Interviewer: The target is 2-amino-4-hydroxy-6-hydroxymethyldihydropteridine pyrophosphokinase from Legionellales: MASVFLALGSNLGDSTQNISKAIALLKDDPGILLSQQSSFYRSQPLGCLDQPEYINAVVEVQTSYSPESLLIVTQAIEAELGRKRVIGQRWQSREMDIDIILYGSEFIQTPYLQIPHYAMKERAFVLYPLLEITPDLILPCGHTLRSCCDTLNQNDLEKLASSVETVI

The starting minibinder is: EEEEEEGGTPEGRRRRAARRIIRLLRRLARLFFPAEMEQIEELLEELEKYLEEEQYEKVDKFAEVFLEYYQADDPAEFIEKLREAL

Folding the sequences together gives this model.
């Protein structure tokens, strides 16, 4: 079993419901054990005044899947919950994004998978939910998660007041 | 399709997970390559035989090749690479 962190995001439809459904599908998967779940966080896309707000969360899972098999699982969940069928449009709000941000201490660089996620250190909406559930984490690059968070501006990031419980 | 009894053994969980991966690969293949599904289904059936023999590494390798090639918009290469992975 490997310890893995997934980032979930949604900004179309009922975003909190979409994230909750994605988490439920992860929990139902026979190769996945959900160990922790962050609160939901609200953010606004930078420079996009008319875009819907984004809702984000991070989960920790234990998995027997390889990184590649886990990606298949997450892509299938995205397809089930949020595949858009909008003809002629390219810049879309998304019902559901699931990113593998960390897979144990592994470094993976392939055309289809980059772990650690290539942009995670620049995204407050990833790092702050991650800090909530694993505050003492040291990233594979050697920096502490907290030090990475200290370098970010929290522009328009709001932790939602929720009674979401951590599942053990 | 025969299901094992509920027991939660490590091997039983690994087998159920691998079976789910094959189902998900089939669904993704149908989405991306509907015209080629007859050929792809033959490959998936062969992969299921490896799963029955508990050759989970074959499932992992097949999935890796699938991910590398399924979005490249070249159905013939995709199928060739999947066949080589078996």
């Amino acid at each position: 079993m490997a310890s893995v962190f997934l980032a979930l995001g949604s900004n179309l439809g009922d975003s909190t419901q979409n994230i909750s459904k994605a988490i439920a599908l992860l929990k139902d998967d026979p190769g996945i054990l959900l160990s922790q779940q962050s609160s939901f966080y609200r953010s606004q896309p930078l420079g996009c005044l008319d875009q819907p707000e984004y809702i984000n969360a991070v989960v920790e899972v234990q998995t027997s899947y390889s990184p590649e098999s886990l990606l298949i699982v997450t892509q299938a969940i995205e397809a089930e919950l949020g595949r858009k069928r909008v003809i002629g449009q390219r810049w879309q709000s998304r019902e559901m994004d699931i990113d593998i941000i960390l897979y144990g201490s592994e470094f993976i660089q392939t055309p289809y998978l980059q772990i650690p996620h290539y942009a995670m250190k620049e995204r407050a909406f990833v790092l702050y939910p991650l800090l909530e559930i694993t505050p003492d984490l040291i990233l594979p690059c050697g920096h502490t998660l907290r030090s990475c968070c200290d370098t970010l501006n929290q522009n328009d990031l709001e932790k939602l007041a929720s009674s979401v419980e951590t599942v053990i | 399709e025969e299901e094992e009894e509920e027991g939660g053994t490590p091997e039983g969980r690994r087998r159920r997970a691998a079976r789910r991966i094959i189902r998900l690969l089939r669904r993704l293949a149908r989405l991306f390559f509907p015209a080629e599904m007859e050929q792809i289904e033959e490959l998936l059936e062969e992969l299921e035989k490896y799963l029955e023999e508990e050759q989970y590494e074959k499932v992992d390798k097949f999935a890796e090749v699938f991910l590398e090639y399924y979005q490249a918009d070249d159905p013939a290469e995709f199928i060739e690479k999947l066949r080589e992975a078996l």

Designer: All structures and binding effects here are model predictions, not experimental findings.

Interviewer: The binder's Q71, in a loop, only grazes target Q75. Does Q71M reduce predicted affinity?

Designer: No, it seems steady. Methionine makes no lasting contact, so this position probably contributes little. The starting design remains our reference.

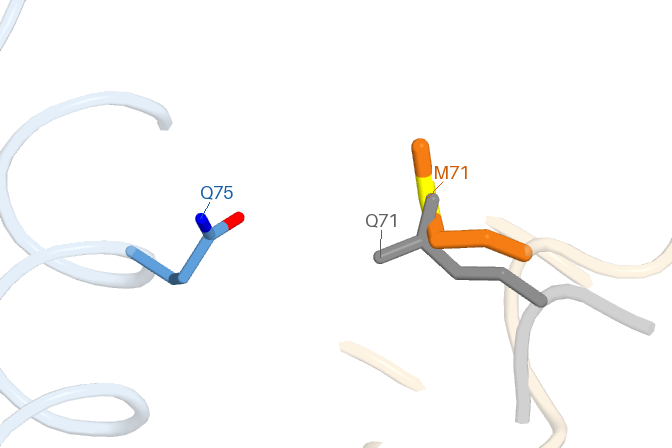
Q71M near target Q75, with the old side chain gray, the new one orange and target residues blue. Here and below, any dashes link polar atoms that lie close in one sampled model; the discussion ignores those that don't recur across predictions.

Interviewer: R20, in the binder's first helix, rests against target D29 and P30 and forms a salt bridge with D29. Will R20E let the binder engage more strongly?

Designer: No, less strongly, the model predicts. The mutant has no reliable pose, but glutamate presumably turns attraction to D29 into repulsion.

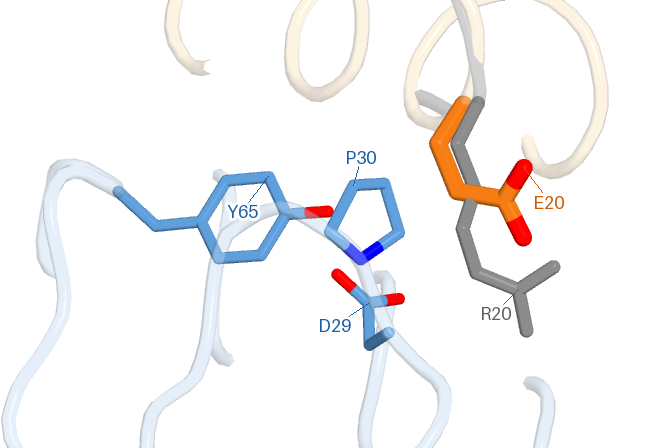
R20E laid onto the reference pose, with target D29, P30 and Y65.

Interviewer: Binder L31, in the first helix, has no stable contact, while L67, in the third, nestles among target E68, L71, I72 and Y112. Could you tell me how binding shifts, if at all, with L31I/L67Y?

Designer: It shifts sharply downward in the prediction, and the binder's placement becomes uncertain. Tyrosine may be too large for leucine's spot, though this mutant cannot separate the swaps.

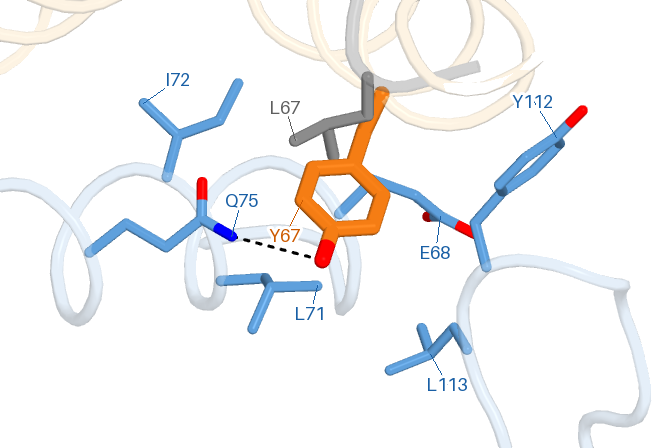
L67Y with target E68, L71, I72 and Y112.

Interviewer: Binder E64, in the third helix, lies against target E68, a like charge. What does E64Q do to binding?

Designer: Nothing notable; predicted binding holds steady. Glutamine keeps that contact and also touches target Y112. The repulsion apparently costs little, and the reference stays.

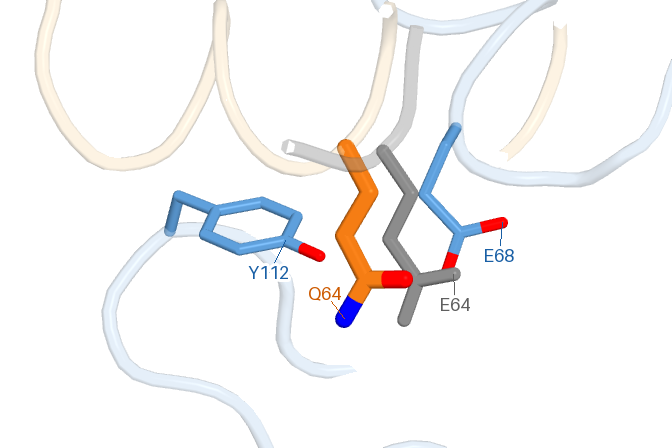
E64Q with target E68 and Y112.

Interviewer: Back to binder L67, among target E68, L71, I72 and Y112. How's binding affected by L67E?

Designer: Very negatively, by prediction, with no dependable pose. Glutamate would put a charge against hydrophobic side chains and beside the target's acidic E68, both likely costly.

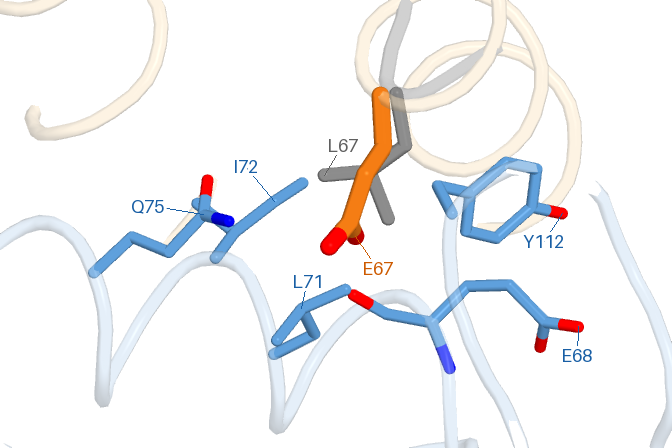
L67E laid onto the reference pose, with target E68, L71, I72 and Y112.

Interviewer: In the binder's first helix, L24 sits on target V73 and L28 brushes target I72. Comment on whether L24F/L28I favours or disfavours binding.

Designer: It is predicted to disfavour binding heavily, and no convincing pose emerges. Both residues stay hydrophobic, so shape may be the trouble, from either the bulky ring or isoleucine's branch near the backbone.

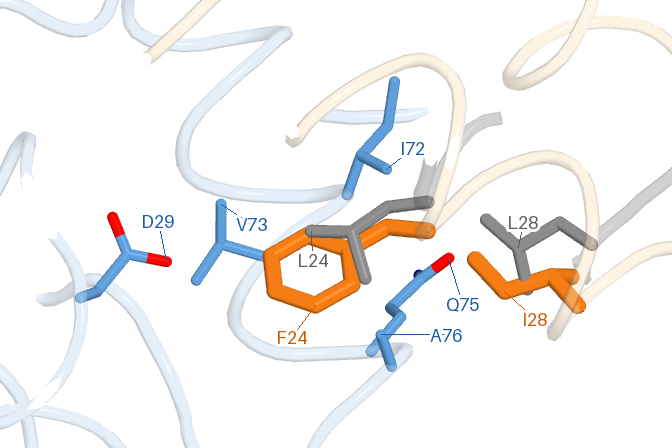
L24F/L28I with target I72, V73, Q75 and A76.

Interviewer: Does L67F, at the binder leucine that meets target E68, L71, I72 and Y112, reduce affinity?

Designer: Yes, predicted affinity falls steeply, again without a trustworthy pose. Taken with the glutamate and tyrosine mutants, this suggests the site needs leucine's size and shape as well as its hydrophobicity.

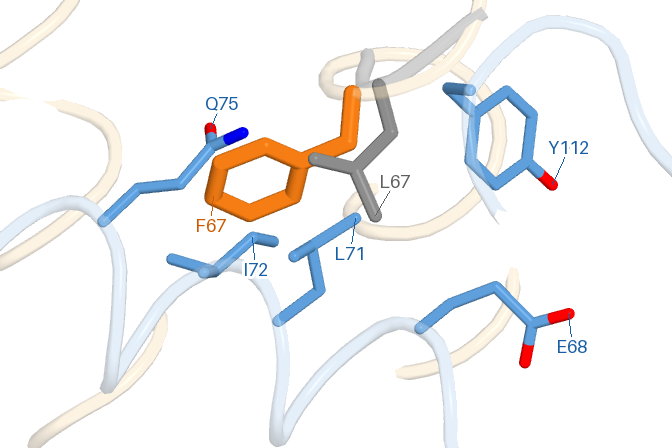
L67F laid onto the reference pose, with target E68, L71, I72 and Y112.

Interviewer: In the binder's third helix, D60 skims target S69, and the binder's own E68 leans on target Y112. Will D60E/E68D give stronger engagement?

Designer: No, weaker engagement is expected, and the pose is unresolved. The charges are unchanged, so length may matter. Aspartate might fall short of Y112, but either swap could be responsible.

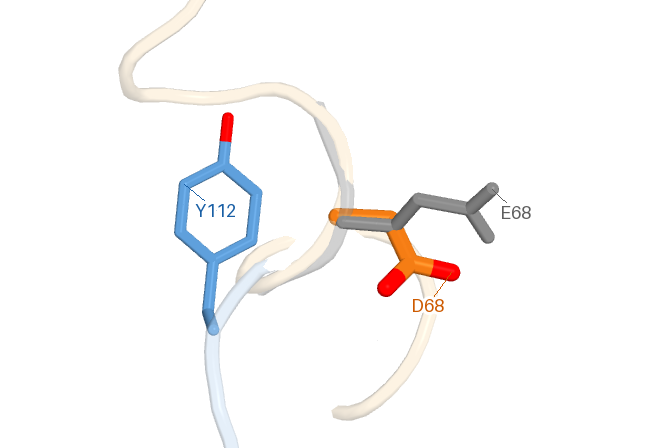
The binder's E68D swap with target Y112.

Interviewer: Binder R20 pairs with target D29 and touches P30. How does binding shift, if at all, with R20L?

Designer: Downward, according to the model, which cannot place this mutant with confidence. Leucine, like glutamate, has no side-chain hydrogen bond to donate to D29, which could explain both results.

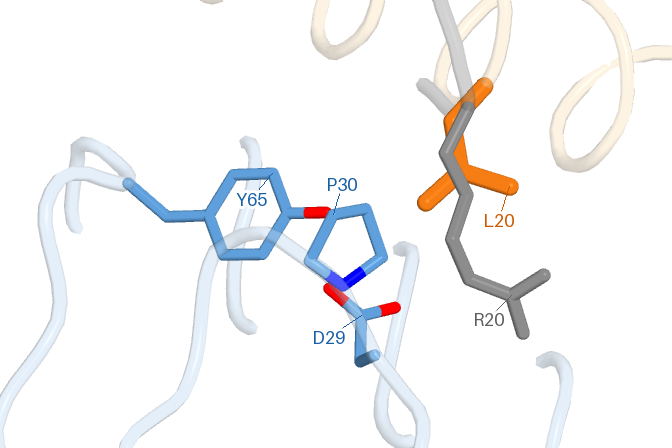
R20L with target D29, P30 and Y65.

Interviewer: V65, in the binder's third helix, has no consistent target contact. What does V65A do to binding?

Designer: It strengthens predicted binding, and this mutant becomes the reference. Alanine makes no consistent contact either, so the interface doesn't explain the gain. Possibly its greater helix propensity helps.

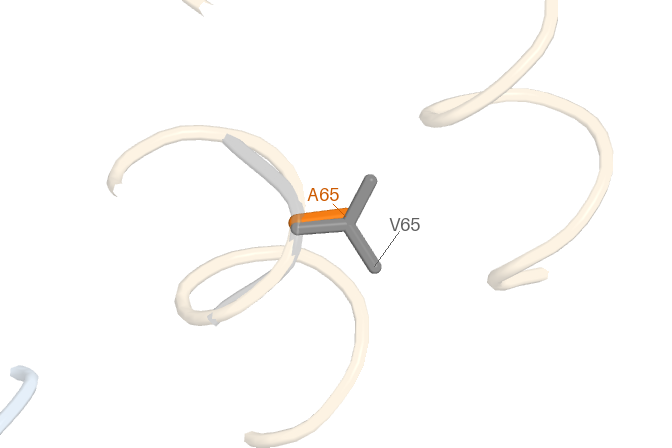
V65A, with the old binder laid onto the new pose and no target residue close enough to draw.

Interviewer: Binder L25, in the first helix, touches target I72, while binder A72, in a loop, has no regular contact. How's binding affected by L25V/A72M?

Designer: Negatively, the model says. Valine still reaches I72 and methionine finds no partner. The smaller valine may pack less snugly, but the contacts don't settle which swap matters.

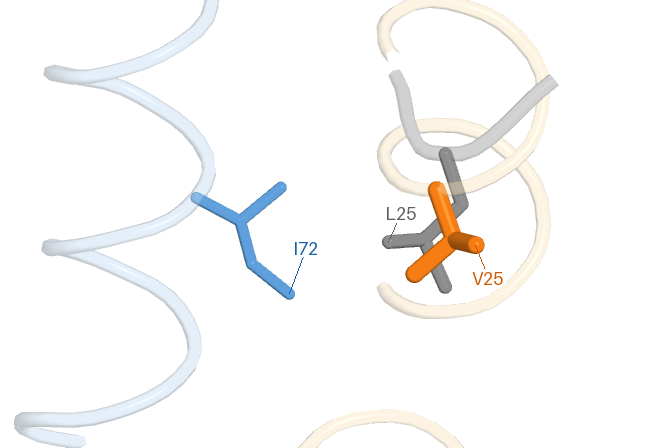
L25V with target I72.

Interviewer: A17, in the binder's first helix, rests on target Y65. Comment on whether A17E favours or disfavours binding.

Designer: It greatly favours binding in the prediction. Glutamate keeps the Y65 contact and also packs against target S64, forming a hydrogen bond with it. A longer, polar side chain seems to reach a part of this loop that alanine cannot. The reference now carries A17E/V65A.

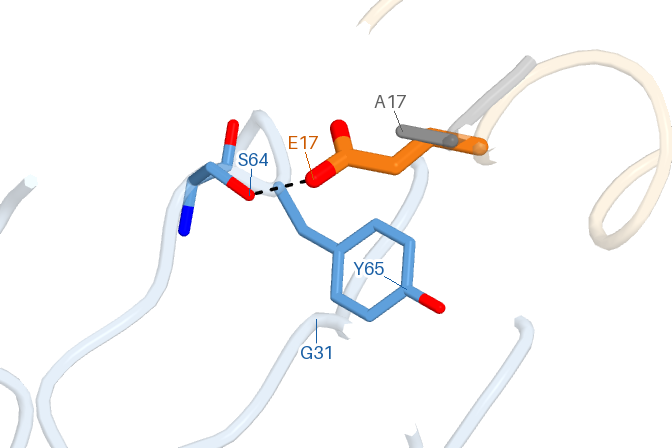
A17E with target G31, S64 and Y65.

Interviewer: In this reference, binder R20 still forms its salt bridge with target D29. Does R20N reduce affinity?

Designer: No, computed affinity seems steady. Asparagine hydrogen-bonds to target D29 and Y65 and touches P30. Binder R16 also meets P30, while binder E17 trades packing on target S64 for G31. A hydrogen-bond donor may suffice at 20, although the glutamate and leucine mutants had an earlier background. The reference keeps arginine.

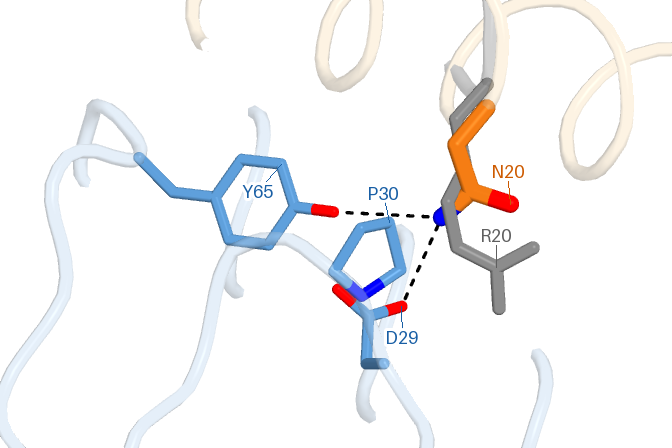
R20N with target D29, P30 and Y65.

Interviewer: Binder I21, in the first helix, sits against target Y65, S69 and I72. Will I21A let the binder engage more strongly?

Designer: No, far less strongly, by prediction. Alanine only just reaches S69. Binder E17 loses its hold on target S64 and Y65, though binder R20 now touches Y65. Isoleucine's bulk probably both fills this space and steadies the neighbouring hydrogen bond.

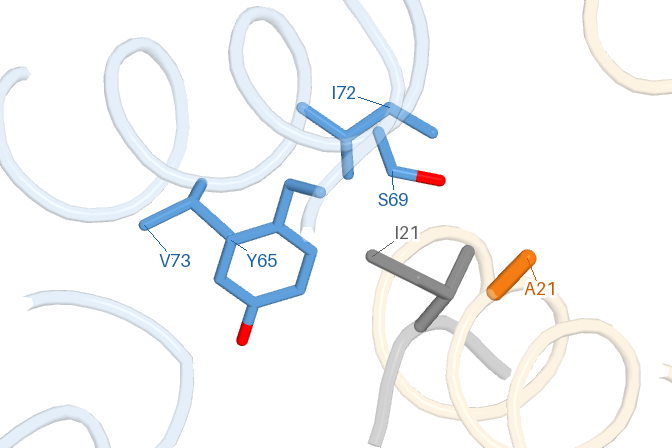
I21A with target Y65, S69, I72 and V73.

Interviewer: Binder E17 hydrogen-bonds to target S64 and lies against S64 and Y65. Can you tell me how binding shifts with E17Q?

Designer: It doesn't shift appreciably in the model. Glutamine preserves those contacts, although binder E68 loses touch with target Y112. The hydrogen bond seems to matter more than the charge. The reference is unchanged.

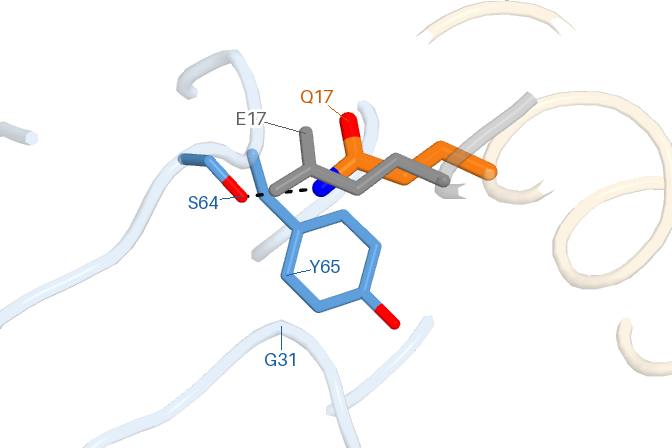
E17Q with target G31, S64 and Y65.

Interviewer: Binder L25 contacts target I72, and binder L28 now lies on target Q75 and A76. What does L25I/L28Y do to binding?

Designer: It weakens predicted binding severely. Isoleucine keeps I72, but tyrosine lands on target A79 and the pose shifts. Binder F66 picks up I72, and binder E68 leaves target P111. The large ring may push the binder out of register, though neither swap is tried alone.

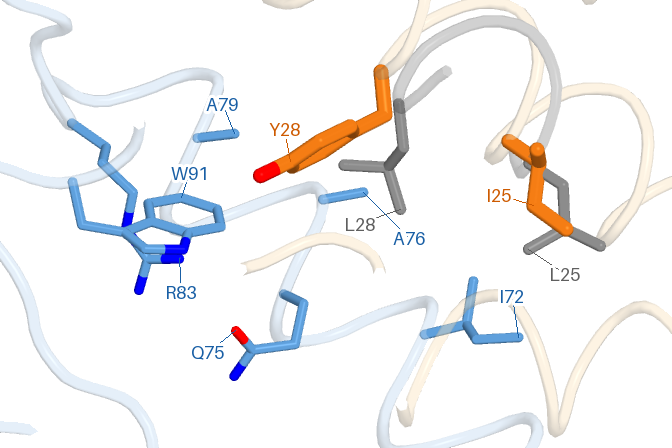
L25I/L28Y with target I72, Q75, A76 and A79.

Interviewer: Binder E17 bonds to target S64 and packs there and on Y65, while binder D60 now has no persistent contact. How's binding affected by E17N/D60Q?

Designer: Positively, the model predicts, so this becomes the reference. Asparagine keeps the S64 hydrogen bond and the Y65 packing, and glutamine hydrogen-bonds to target E68. Binder R16 gains target P30, and binder Y70 packs on target Q75 as binder L28 leaves it. Replacing an acid with a donor near target E68 plausibly helps, but the credit belongs to the pair.

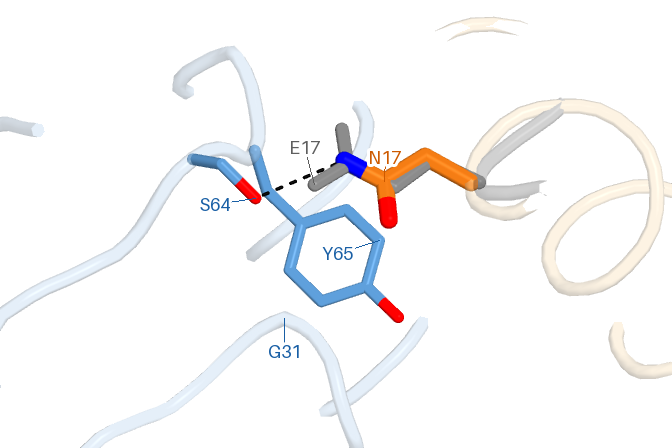
E17N with target G31, S64 and Y65.

Interviewer: Which design comes out best overall?

Designer: That one, A17N/D60Q/V65A relative to the start. Its modelled interface is confident and its predicted binding is far better: EEEEEEGGTPEGRRRRNARRIIRLLRRLARLFFPAEMEQIEELLEELEKYLEEEQYEKVQKFAEAFLEYYQADDPAEFIEKLREAL

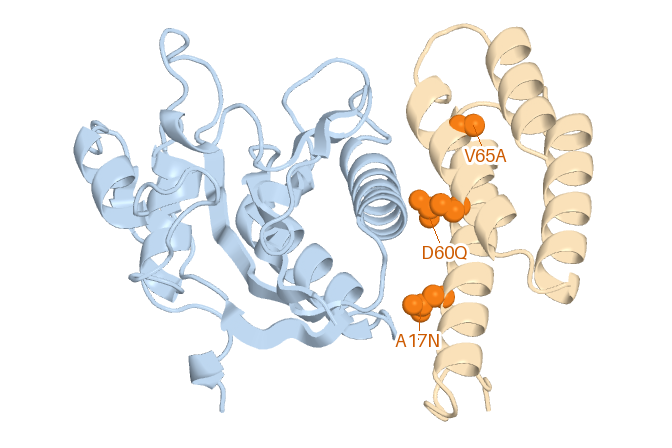
The final complex, with the target pale blue, the binder pale orange and side chains that differ from the start as orange spheres.

Interviewer: So what does this target want from a binder?

Designer: The predictions favour closely fitted aliphatic side chains against the target helix bearing I72. Binder I21 and L67 have the clearest support: alanine at 21 and phenylalanine or glutamate at 67 each cost a great deal. Leucines at binder 24, 25 and 28 cover target I72, V73 and A76, and look worth keeping, though they are only changed in paired swaps.

Around that core, the predictions favour polar partners. Binder 17 suits glutamate, glutamine or asparagine, bonding to target S64, and binder 20 suits arginine or asparagine, bonding to target D29. Glutamine at binder 60 meets target E68, and alanine at binder 65 helps without direct contact. The binder's R27 salt bridge to target E80, Y70 hydrogen bond to target Q75 and E68 packing on target P111 and Y112 round out the interface, but none is probed alone. The changes to avoid, on these predictions, are shrinking the core side chains, replacing them with rings or charges, and facing target D29 with glutamate or leucine.